# Designing a minibinder against a Metanogen output domain-containing protein

The target is a bacterial Metanogen output domain-containing protein, or possibly one domain of it.

Target sequence: MTDSSYFQDIVSALEKALYYERGRGGYFRATMVGTDFIDREQIKGETSEEVIESCVNVLVANKTIKKATSTKDRSGTFFTFQIEGCVHLPVEARLKEEGVPAFVCPPINMILYKIRELAGLAVEIADISVGQEKGRCIVRVVIFKQK

The site centres on strands bearing F78, T80, A122 to D127, R140, V142 and F144. It is flanked by helical residues, including R24 and Y27, and by a loop carrying D73 and R74. The binder is a 94-residue minibinder that meets this surface with helices 1 and 4.

Starting design: RKKIKNEEEAEKALERMAEYFIILQVRDLSKEEKKELYELGEAIIDYLEENGIEKKEYKELRAQLREFKNAEGDEEREAARALLGLYMKYVLDR

Structure prediction before any mutation:
Amino acid sequence: MTDSSYFQDIVSALEKALYYERGRGGYFRATMVGTDFIDREQIKGETSEEVIESCVNVLVANKTIKKATSTKDRSGTFFTFQIEGCVHLPVEARLKEEGVPAFVCPPINMILYKIRELAGLAVEIADISVGQEKGRCIVRVVIFKQK
Amino acid sequence: RKKIKNEEEAEKALERMAEYFIILQVRDLSKEEKKELYELGEAIIDYLEENGIEKKEYKELRAQLREFKNAEGDEEREAARALLGLYMKYVLDR
């Protein structure tokens, strides 16, 4: 048993326990996951787009994810992220097989946390979807353009 | 009861819905605010129905909106988040 496999099992069990305690309300309880890690990094930016790019660069450099892209709607408020190669993906895939939907996305928590801190914008995760075939997650978020 | 006529109006309605979800992070909605959010959800469903949403998806939206209407406290906040995510999917992803 490798150290990463052991910790993935522990993380899965903790997320499952949280889900059984809160059900779909787990979104509200899990938003802090990842914030300590990203606070130790040098994130820069004044706009949401700049902060996203800075966070993604750090996450890729630390091999937390392989790639992340985002698109926004014409209003600029609704963002859809596509994340590939996230180290949390095996945890979420296992939970999905056990009937527990995805409700924690640490990379997006980190990005939204820094947007709130550096750009001063209101942010919220609306949906997390685990892609079945290509090791991808789709996360829908709201980022307001001004307070 | 405003009718949503086009995609731009649907996106503005969705943005207004998202504002209520942000408010829910810090306080409960008043009766009037909850009624407004519910009516906004109804208007968006009507728009999507007129623009070719499938029967399965329509039923899903109706069920989620009903769940929000009936929910209180922490359940209301989570139901509102799930509603927003579902509406974003159908309004923005085509």

All structures and binding effects here are computed rather than measured, so they may be mistaken. Each trial is made from the best design so far and compared with it. Substitutions always refer to the binder.

## Trial 1: L14R+E78R

L14 in helix 1 rests against target F78, while E78 in helix 4 lies against target R24 and F28. What happens when both become arginine?

Result: The pair is predicted to weaken binding and is dropped. The binder can no longer be placed reliably, so its new contacts are unknown. Either a charge beside the F78 ring or repulsion from target R24 could be responsible.

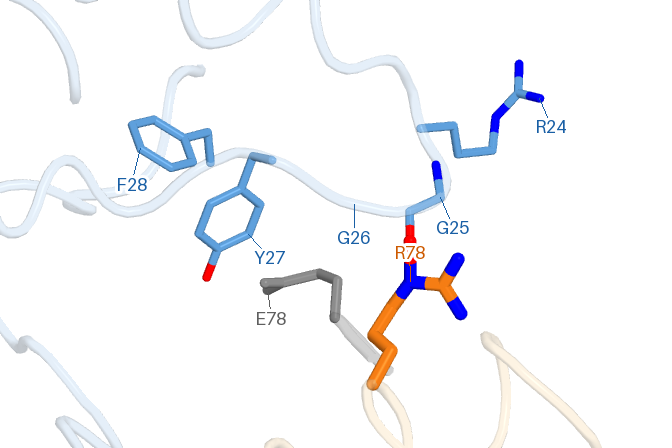
E78R beside target R24, Y27 and F28, with the old side chain in gray, the new one in orange and target residues in blue. Here and below, any dashes link polar atoms that lie close in one sampled model; some don't hold up in repeat predictions, and the text doesn't count them.

## Trial 2: M88Q+L92F

In helix 4, M88 contacts target F78 and R140, and L92 contacts target D73 and F78. How do a polar glutamine and a bulkier phenylalanine fare here?

Result: This design is predicted to bind far worse, has no dependable bound arrangement, and is discarded. Glutamine may cover F78 poorly, or the rigid ring may not fit where leucine does; the trial cannot separate the two.

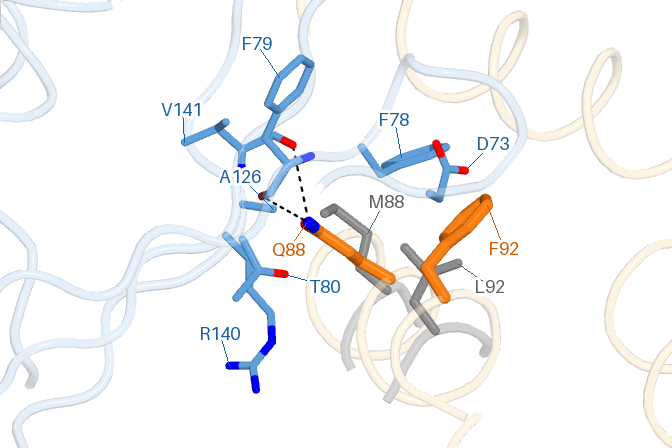
M88Q+L92F with target D73, F78, T80 and R140.

## Trial 3: Q25H

Q25 in helix 1 only grazes target E124. What does a histidine ring do in its place?

Result: Predicted binding is essentially unchanged, and glutamine stays. H25 lies against target F28 and E124 and hydrogen-bonds to E124. The gain may be offset by the cost of taking these polar groups away from water.

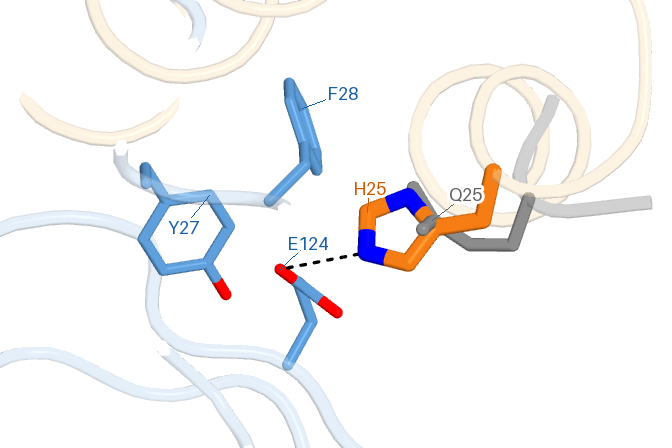
Q25H with target Y27, F28 and E124.

## Trial 4: E11D

E11 in helix 1 sits near target D73, which is also negative. Does shortening the acid matter?

Result: The substitution makes no clear difference to predicted binding and is not kept. D11 forms a salt bridge with target R74, as does binder E7, but remains close to D73. With both attraction and repulsion on offer, this loop may give an acid little net benefit.

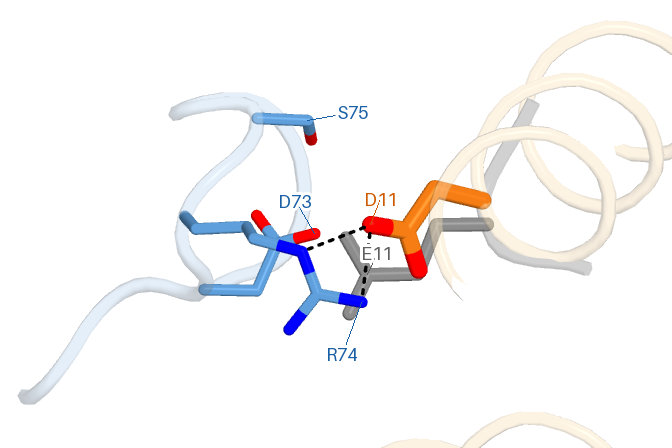
E11D beside target D73, R74 and S75.

## Trial 5: R81F

R81 in helix 4 lies against target Y27 and A126, forms a salt bridge with E124 and hydrogen-bonds to the I125 backbone. What follows from an aromatic replacement?

Result: R81F is predicted to impair binding, so arginine remains. The modelled complex is too uncertain to yield contacts. Phenylalanine can offer neither charge nor side-chain hydrogen bonds, which probably explains the loss.

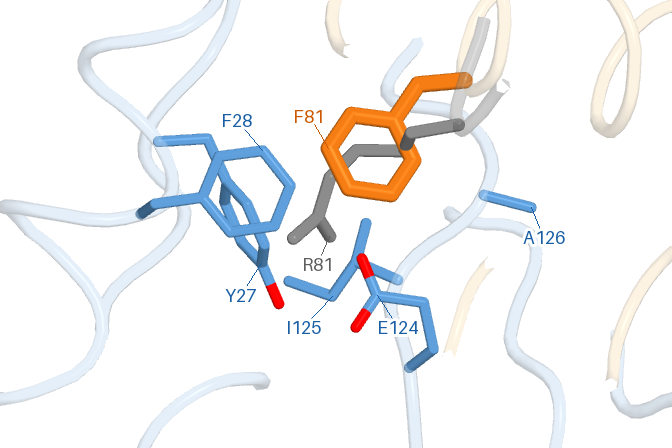
R81F with target Y27, E124, I125 and A126.

## Trial 6: A18Y+E78Q

A18 in helix 1 sits against target F78 and V142, and binder E78 meets target R24 and F28. What is the effect of enlarging the first and neutralizing the second?

Result: The variant is expected to be a much weaker binder and is set aside. No trustworthy placement emerges. Tyrosine may be too large for the space, although losing the negative charge near R24 could also contribute.

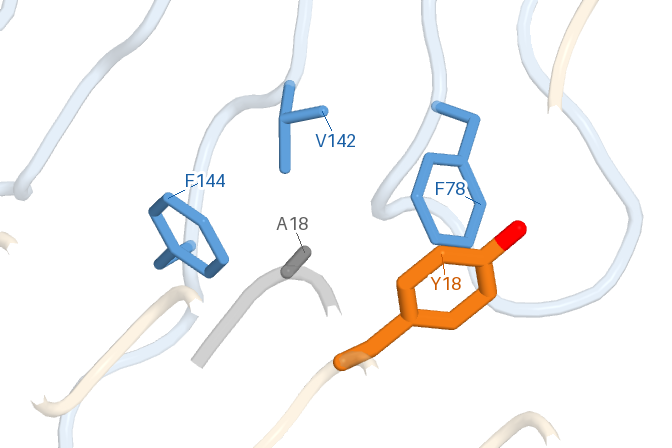
A18Y with target F78, V142 and F144.

## Trial 7: E19D+G85E

E19 in helix 1 leans on target F144, while G85 in helix 4 makes only faint contact with target A126, D127 and R140. How does the interface respond to a shorter acid at 19 and a new one at 85?

Result: Together they are predicted to weaken binding greatly, and neither is kept. The binder's position is again uncertain. E85 could crowd the strand or repel D127, and D19 may lose its reach to F144.

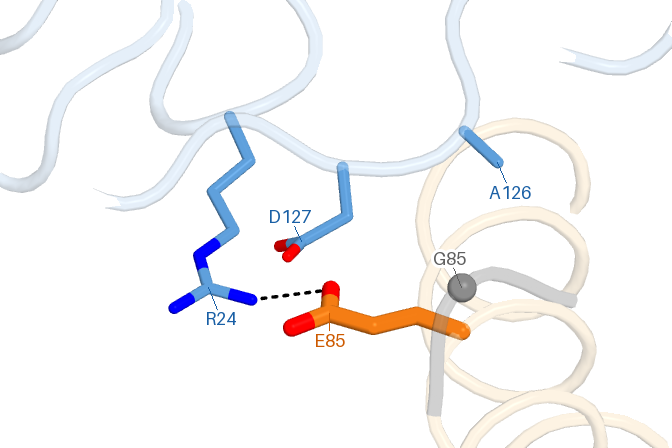
G85E with target R24, A126 and D127.

## Trial 8: E15V+D93E

E15 in helix 1 hydrogen-bonds to target T77 and touches F78. D93 in helix 4 forms a salt bridge with target R140. What do a nonpolar residue at 15 and a longer acid at 93 bring?

Result: The pair is predicted to improve binding and becomes the best design so far. V15 gives up the hydrogen bond but still touches F78, and E93 keeps the salt bridge. Valine may suit the aromatic surface, or glutamate may reach R140 more comfortably; neither is tested alone.

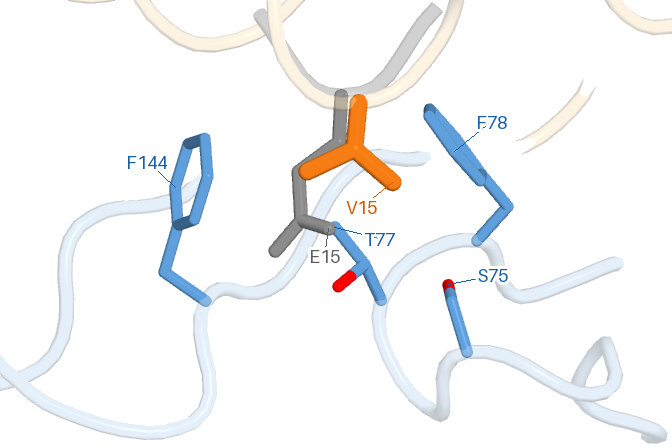
E15V with target T77, F78 and F144.

## Trial 9: Q25R

Q25 now hydrogen-bonds to target E124 and the V123 backbone. What does a positive charge do here?

Result: The design is predicted to bind about as well as before, and Q25 stays. R25 contacts target F28 and forms a salt bridge with E124, but loses the backbone bond and approaches the positive target R116. These effects may cancel.

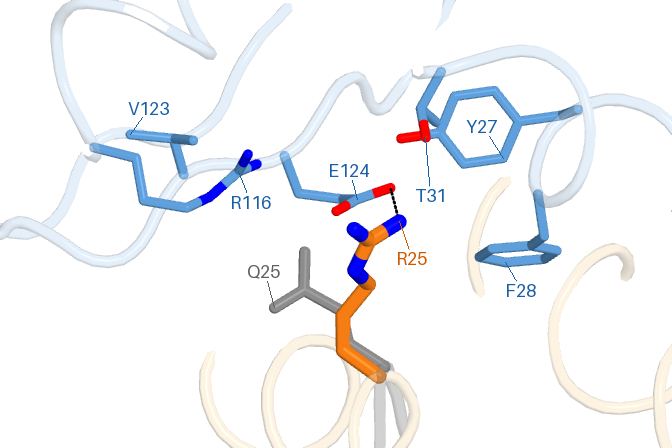
Q25R with target F28, R116, V123 and E124.

## Trial 10: D74E+R77K

In helix 4, D74 forms salt bridges with target R22 and R29, while R77 rests on target F28, close to R29. How do two charge-preserving substitutions fare?

Result: This variant is predicted to bind worse and is dropped. Neither new side chain holds a lasting target contact. Binder Q25 also loses its hydrogen bonds, and binder E67 its salt bridge to target R24. Side-chain length and shape apparently matter here even when charge is conserved.

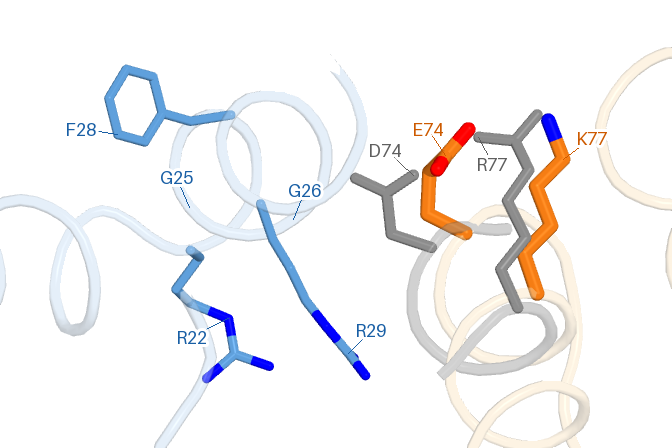
D74E+R77K with target R22, F28 and R29.

## Trial 11: A18G

A18 in helix 1 contacts target F78 and V142. What happens without its methyl group?

Result: A18G is predicted to strengthen binding and is carried forward. G18 only brushes target V142 and F144, but binder V15 now reaches F144, and binder F21 settles onto I125 and V142. The Q25 hydrogen bonds and the salt bridge from binder D74 to target R29 are lost. Glycine usually destabilizes a helix, yet here it seems to let its nonpolar neighbours sit closer to the strands.

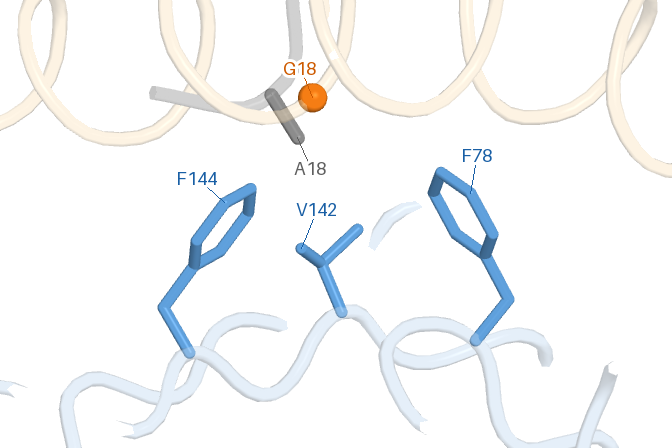
A18G with target F78, V142 and F144.

## Trial 12: Q25R

With G18 in place, Q25 simply lies against target E124. How does arginine behave in this setting?

Result: Here it is predicted to impair binding and is not adopted. R25 again pairs with E124 and comes near target R116, while binder F21 loses contact with target I125. The salt bridge may not repay both the repulsion and the lost packing.

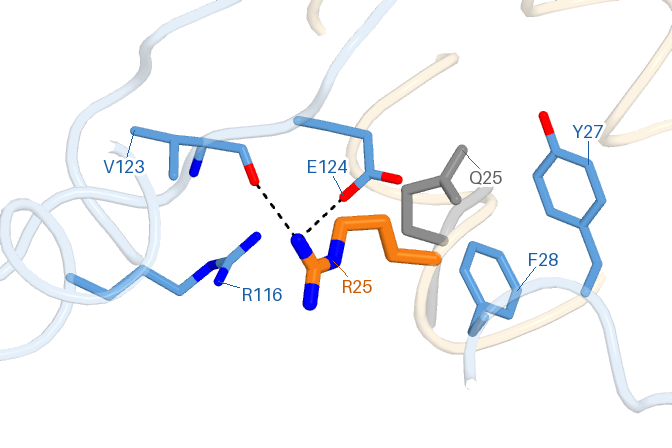
Q25R with target R116, V123 and E124.

## Trial 13: A79Q+L84V

In helix 4, A79 has no persistent target contact, and L84 rests on target A126 and V142. What comes of glutamine at 79 and the smaller valine at 84?

Result: The design is expected to be a stronger binder and becomes the best design so far. Q79 also makes no lasting contact, and V84 only skims target F78, A126 and V142. Binder R81 regains its hydrogen bond to the target I125 backbone, while binder V15 leaves F78. Less bulk at 84 may let the helix seat better, though an indirect effect of Q79 cannot be excluded.

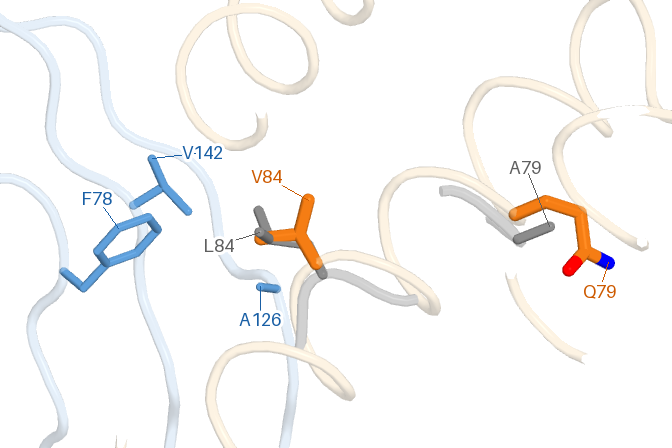
A79Q+L84V with target F78, A126 and V142.

## Trial 14: Q25R

Q25 still rests against target E124. What does arginine do now that Q79 and V84 are present?

Result: Predicted binding stays about level, so glutamine is retained. R25 forms a salt bridge with E124 and hydrogen-bonds to the target V123 backbone, still near R116. Binder R81 moves its backbone bond from target I125 to A126 and touches F28. Once more, nearby positive charge may offset the attraction to E124.

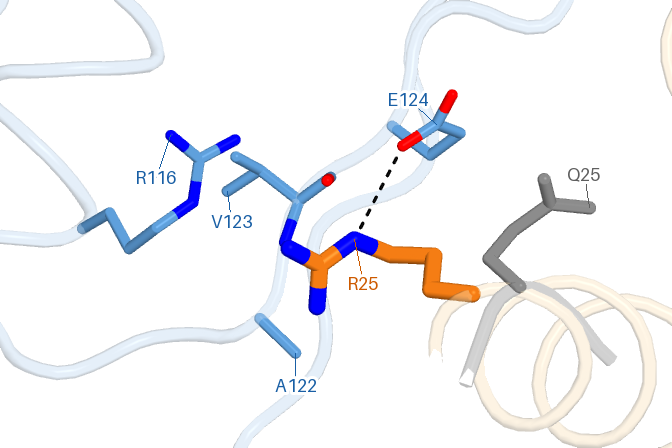
Q25R with target R116, A122, V123 and E124.

## Trial 15: E32K

E32 in helix 2 has no regular contact with the target. Does reversing its charge matter?

Result: No real change in binding is predicted, and E32 stays. K32 does not engage the target either, which probably explains the indifference.

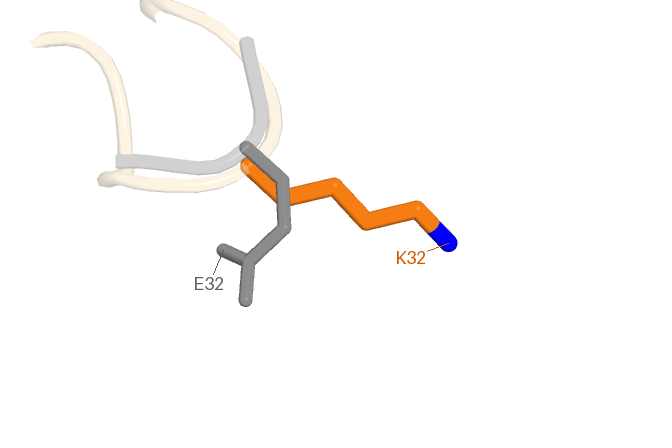
E32K, with no target residue close enough to be drawn.

## The overall best design

The best design comes from trial 13 and carries E15V+A18G+A79Q+L84V+D93E. It is predicted to bind far better than the starting design, with a confidently modelled interface.

Final design: RKKIKNEEEAEKALVRMGEYFIILQVRDLSKEEKKELYELGEAIIDYLEENGIEKKEYKELRAQLREFKNAEGDEEREQARALVGLYMKYVLER

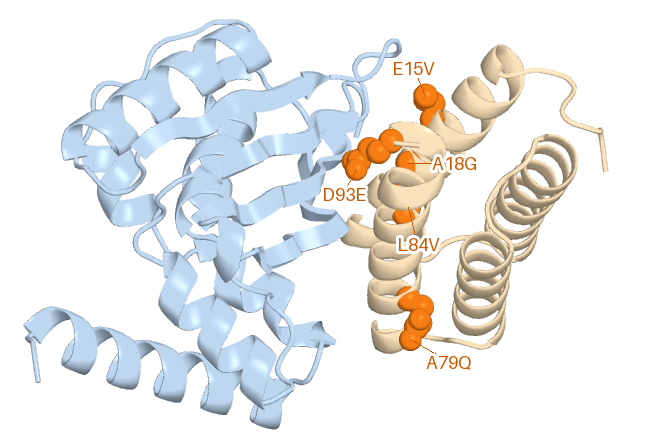
The final complex, with the target in pale blue, the binder in pale orange and side chains that differ from the start as orange spheres.

## What this target wants from a binder

The predictions favor nonpolar cover for the target's strands. Binder L14, M88 and L92 surround target F78, while binder F21 and I22 cover the stretch from A122 to A126, along with V142 and F144. Small residues are favored where the helices approach this surface: glycine at 18 and, with less certainty, valine at 84.

Around this core, the predictions favor well-placed polar side chains. Binder R81 contacts target Y27 and hydrogen-bonds to the I125 backbone, and binder E93 engages target R140 and T80. Binder E11 pairs with target R74, E19 leans on F144, and E78 lies against R24 and G25.

They argue against phenylalanine at 81. Bulk at 18, glutamate at 85, replacing the nonpolar residues around target F78, and altering binder positions 19, 74, 77 or 78 also look risky, though each is tested only in a pair. Finally, an extra polar contact is not enough by itself: histidine and arginine at 25 both engage target E124, yet neither improves predicted binding.